Antibody Fv design against a Novosphingobium HPt domain

The target was an HPt domain-containing protein from Novosphingobium, possibly one domain of a longer chain. Its site was mostly helical, with small and hydrophobic side chains set among charged ones.

Target sequence: MSWSTVSDLEDKLAPLRQRFLERLRGNLPALLALREDLEDEIARMELIAAAHKIAGMAGTMGYPELGAAARMLEEGLVYRPGETTMSRADIDKLTDCIRALIGKD

Starting design: VH: EVQLVESGGGLVKPGGSLRLSCAASGFTFSDYYMNWVRQAPGKGLEWVGRIKTKSDGGPTDYAAPVKGRFTISRDDSKNTLYLQMNSLKSEDTAVYYCTTLPSDGFDLSEANYWGQGTLVTVSS VL: QSVLTQPPSVSGAPGQRVTISCTGSSSNPGFSYLFYWYQQLPGTAPKLIIYGNRVRPSGVPDRFSASKSGPSASLAITGLQAEDEADYYCQSYKLGDGIQLVFGTGTKVTVL

All structures and binding outcomes here were computed, not measured. Residues were numbered sequentially along each chain, without an antibody numbering scheme. Each round was compared with the parent, the best design up to then.

Round 1. Heavy-chain L108→F with light-chain G52→K scored level with the parent and was not kept. In CDR-H3, the leucine had packed against target A30, L31, L34, E46 and A50, whereas phenylalanine retained only the backbone hydrogen bond to target N27. The CDR-L2 lysine reached target A30 and L34 and formed a salt bridge with E46, perhaps offsetting that loss.

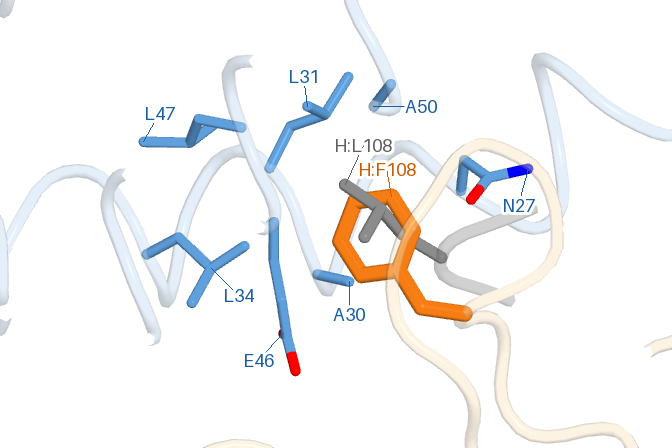
Heavy-chain L108→F near target N27, A30, L34 and E46, with the old side chain gray, the new one orange and target residues blue. Each close-up shows one of several predicted models, with close polar atoms joined by dashes; only those that persist from model to model count as bonds in the text.

Round 2. Heavy-chain L108→F with light-chain N53→S scored far below the parent. No reliable binding pose emerged. The CDR-L2 asparagine had hydrogen-bonded to target D37, which the shorter serine may have been unable to reach, although neither substitution was tested alone.

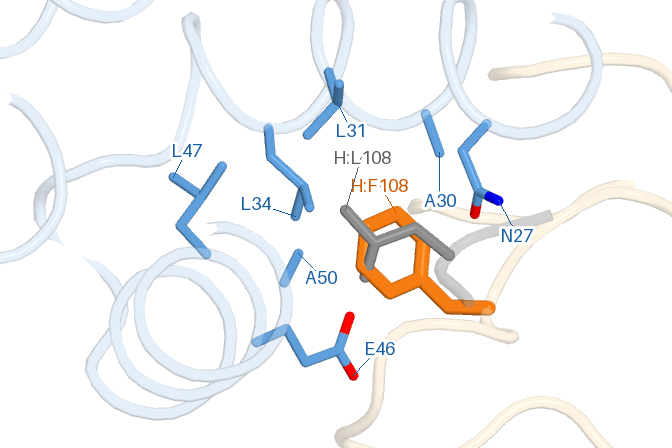
Heavy-chain L108→F beside target A30, L31, L34 and A50.

Round 3. Heavy-chain T53→Q with light-chain V55→G was computed to be strongly unfavorable, and the complex could not be modelled with confidence. The threonine had made no consistent target contact, while the CDR-L2 valine had rested against target P29. Glycine would remove that nonpolar surface and could loosen the loop.

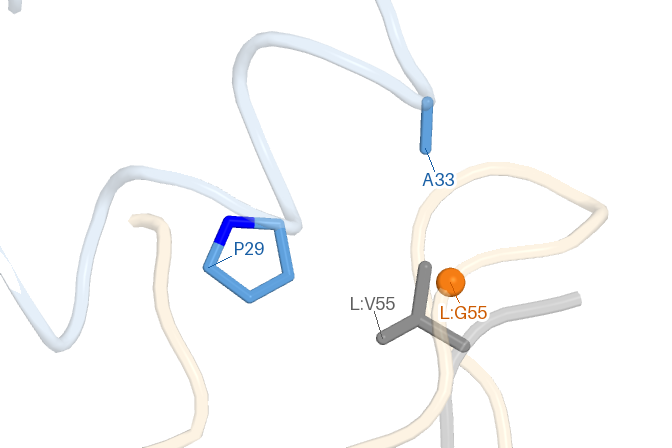
Light-chain V55→G near target P29 and A33.

Round 4. Light-chain L34→M and I99→R together scored far below the parent, leaving the pose uncertain. The CDR-L1 leucine had packed against target L34 and A43, and the CDR-L3 isoleucine against target M45. Flexible methionine and charged arginine may have fitted these nonpolar patches poorly.

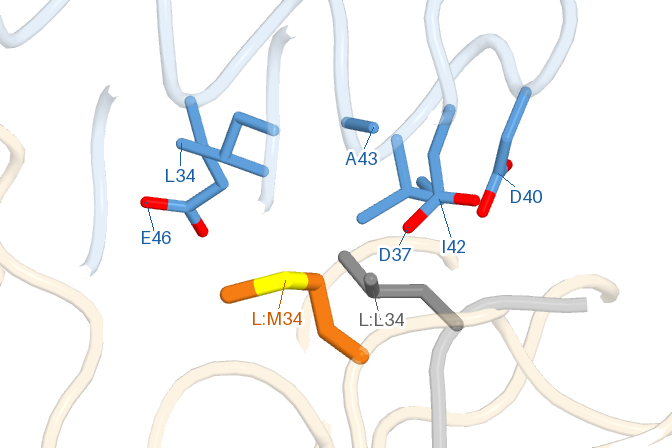
Light-chain L34→M among target L34, I42 and A43.

Round 5. Heavy-chain K52→Q with light-chain L95→I was computed to be unfavorable and gave no dependable pose. Only the CDR-L3 leucine had made steady contacts, with target E41 and I42. Isoleucine branches nearer the backbone and might have altered that fit, but the lost lysine charge could also have mattered.

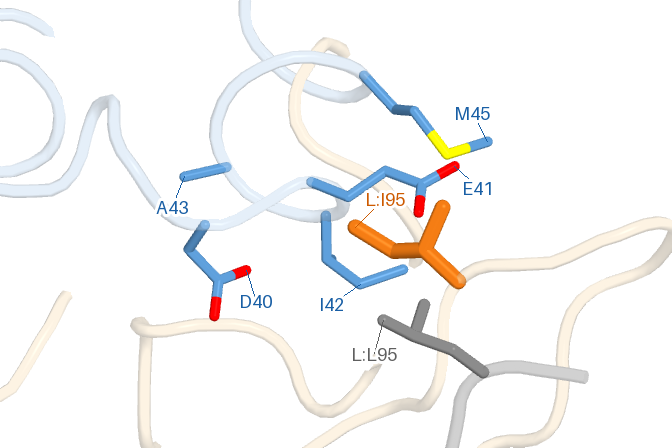
Light-chain L95→I near target E41 and I42, with the variant overlaid on the earlier pose.

Round 6. Heavy-chain T53→L with light-chain N53→R scored far below the parent, again without a trustworthy pose. Arginine can pair with aspartate, but may have been too long to replace the asparagine's hydrogen bond to target D37. Heavy-chain T53 had also changed in round 3, so a structural role for it remained possible.

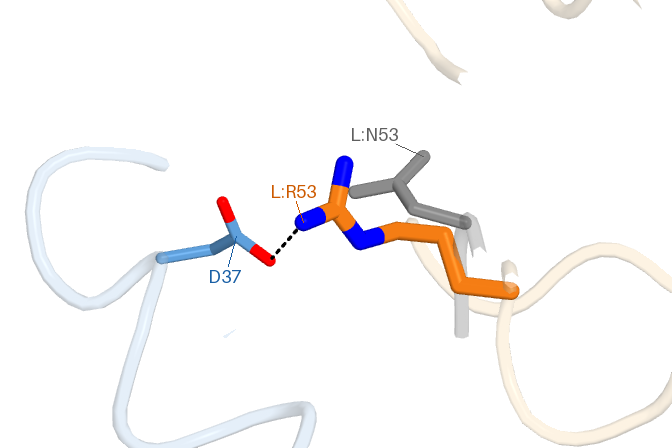
Light-chain N53→R beside target D37.

Round 7. Heavy-chain D31→I and D107→W were computed to be highly unfavorable as a pair, and placement on the target became uncertain. The first aspartate had formed a salt bridge with target R23, and the second had grazed R23 and N27. Replacing both acids with bulky hydrophobic residues probably suited this basic edge poorly.

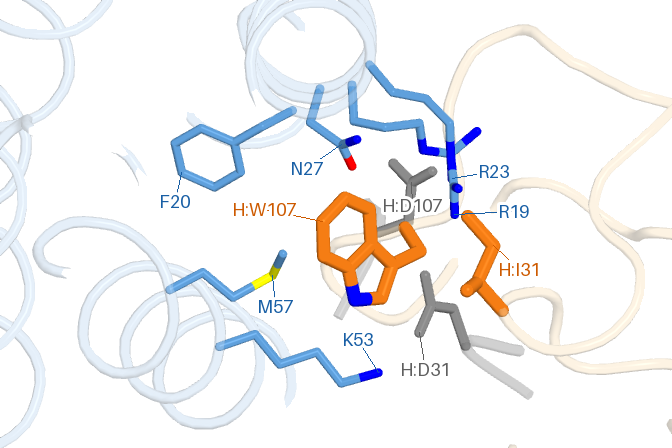
Heavy-chain D107→W and D31→I near target R23, N27 and K53.

Round 8. Heavy-chain Y32→A with D104→L scored above the parent, and both were carried forward. Neither original residue had contacted the target steadily, nor did the alanine. The new CDR-H3 leucine packed against target A30, L34, E46 and A50 and made a backbone hydrogen bond to E46, while heavy-chain L108 gave up target A30, L31 and L34. Leucine plausibly suited this largely nonpolar patch better than an acid repelled by E46, though the alanine may have contributed.

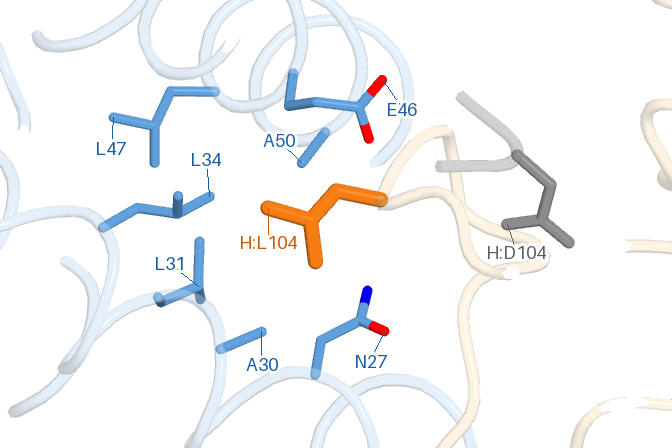
Heavy-chain D104→L near target A30, L34, E46 and A50, with the earlier binder overlaid on the variant's pose.

Round 9. Heavy-chain N112→S with light-chain P57→L was computed to be favorable and became the parent. Neither position, in CDR-H3 and CDR-L2 respectively, engaged the target before or after. Light-chain Y51 gained a hydrogen bond to target E46 as heavy-chain S103 lost one, and heavy-chain D31 lost its salt bridge to target R23. These shifts did not clearly explain the gain.

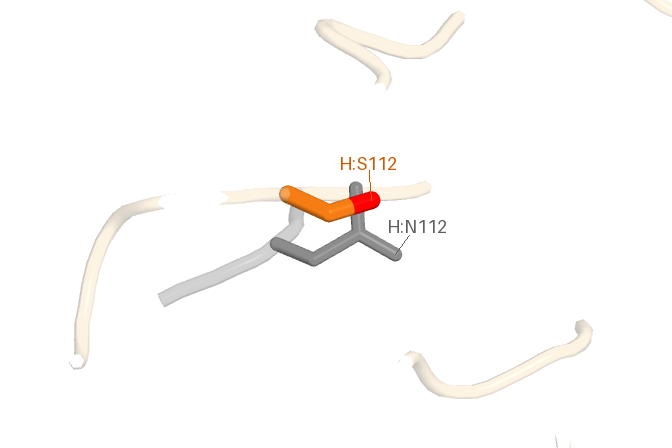
Heavy-chain N112→S, with the earlier binder overlaid on the variant's pose and no target residue close enough to draw.

Round 10. Heavy-chain D31→T with L104→Y scored below the parent. Threonine lost the salt bridge that the aspartate had by then formed with target K53. Tyrosine lay against target M45 and E46, without the leucine's packing on N27, A30 and A50 or its backbone hydrogen bond, suggesting the ring was too large for that spot. New polar contacts elsewhere, to target R23 and E46, apparently did not compensate.

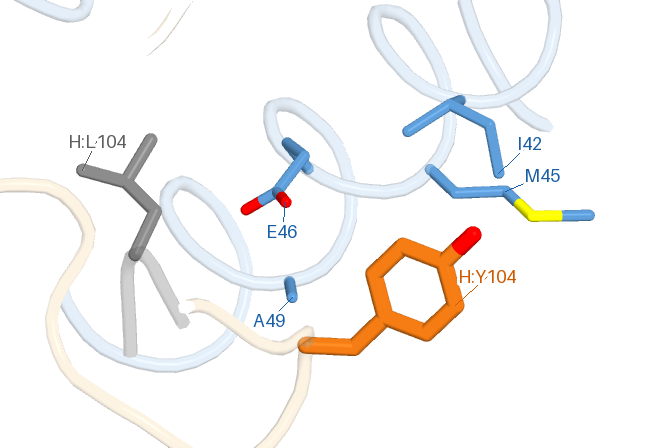
Heavy-chain L104→Y near target M45 and E46, with the earlier binder overlaid on the variant's pose.

Round 11. Light-chain L34→R with R54→Y was computed to be strongly unfavorable. The new arginine formed a salt bridge with target D37 but lost the leucine's packing on I42. Tyrosine only brushed target A33, whereas the CDR-L2 arginine had packed against it, hydrogen-bonded to its backbone and paired with D37. Heavy-chain L104 also lost contacts, so additional salt bridges seemed a poor exchange for the original fit.

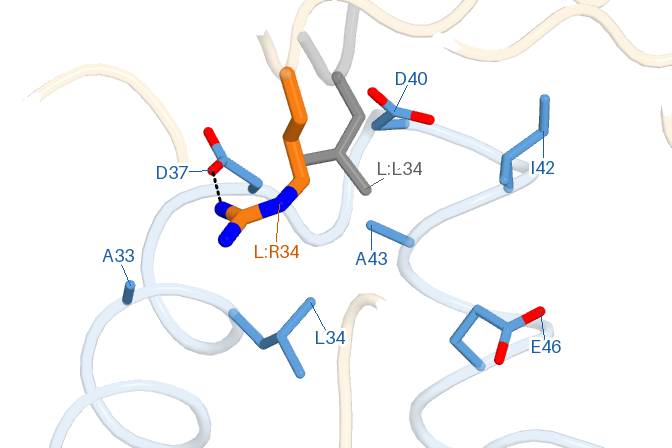
Light-chain L34→R among target L34, D37, I42 and A43.

Round 12. Heavy-chain S103→Q with light-chain R54→V scored below the parent. Glutamine, like serine, only skimmed target E46. Valine could supply neither the hydrogen bond to target A33 nor the salt bridge to D37, the likelier cause given round 11.

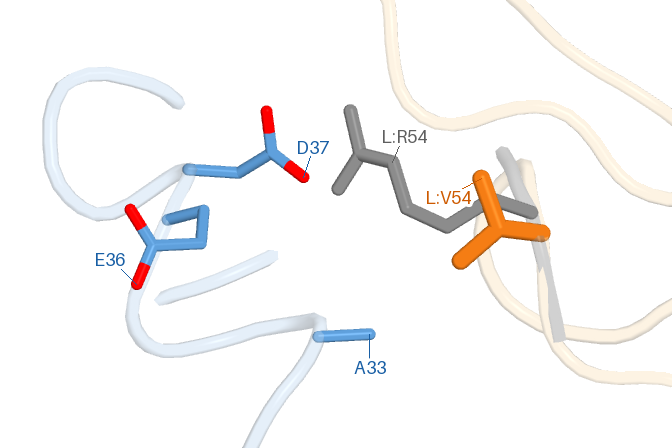
Light-chain R54→V near target A33, E36 and D37.

Round 13. Light-chain P29→I and F31→R together scored far below the parent and yielded no convincing pose. Neither CDR-L1 residue had contacted the target steadily, so the contacts offered no explanation. Losing the proline may have reshaped a loop whose next residues met target D40 and I42.

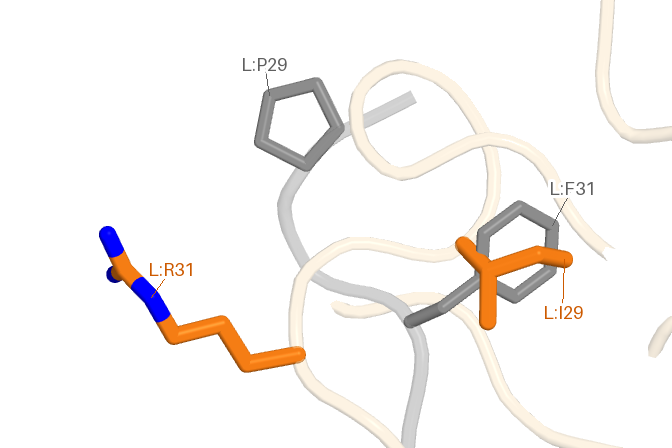
Light-chain F31→R and P29→I, with the variant overlaid on the earlier pose and no target residue close enough to draw.

Round 14. Heavy-chain G105→A with light-chain F31→R was computed to be favorable, and both were kept. The glycine had lightly touched target K53, and alanine extended this to R23 and A49, perhaps also stiffening CDR-H3. The arginine made no steady contact. Its tolerance here pointed toward P29→I as the problem in round 13, without showing which substitution helped this time.

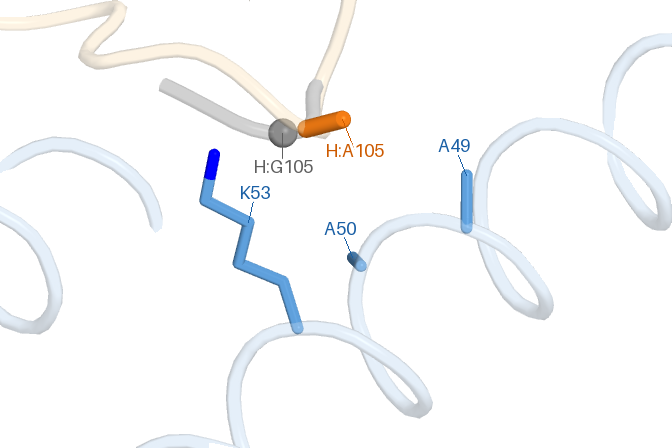
Heavy-chain G105→A near target A49, A50 and K53.

The round 14 design was the best overall and scored far above the start, with a confidently predicted interface. It carried heavy-chain Y32→A, D104→L, G105→A and N112→S, and light-chain F31→R and P57→L.

Final design: VH: EVQLVESGGGLVKPGGSLRLSCAASGFTFSDAYMNWVRQAPGKGLEWVGRIKTKSDGGPTDYAAPVKGRFTISRDDSKNTLYLQMNSLKSEDTAVYYCTTLPSLAFDLSEASYWGQGTLVTVSS VL: QSVLTQPPSVSGAPGQRVTISCTGSSSNPGRSYLFYWYQQLPGTAPKLIIYGNRVRLSGVPDRFSASKSGPSASLAITGLQAEDEADYYCQSYKLGDGIQLVFGTGTKVTVL

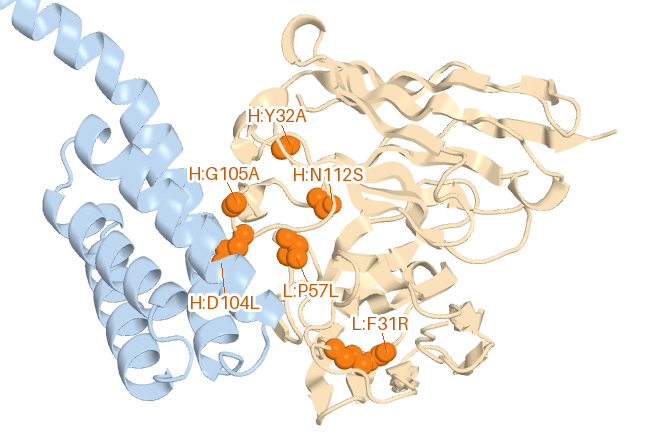
The final complex, with the target pale blue, the binder pale orange and side chains differing from the start as orange spheres.

Although every substitution was tested in a pair, the predictions favored a recognizable pattern. In the heavy chain, they preferred leucine at 104 against target A30, E46 and A50, a small residue at 105, CDR-H3 backbone hydrogen bonds to target N27, and aspartates at 31 and 107 near target K53 and R23. In the light chain, they favored N53, R54 and K68 around target D37, S32 and Y33 hydrogen-bonded to target D40, and Y51 to target E46. Aliphatic light-chain L34, V55, L95 and I99 covered target P29, L34, I42, A43 and M45. The predictions argued against tyrosine at heavy-chain 104, arginine at those aliphatic contacts where it was tried, replacing light-chain P29, and giving up the partners of target D37.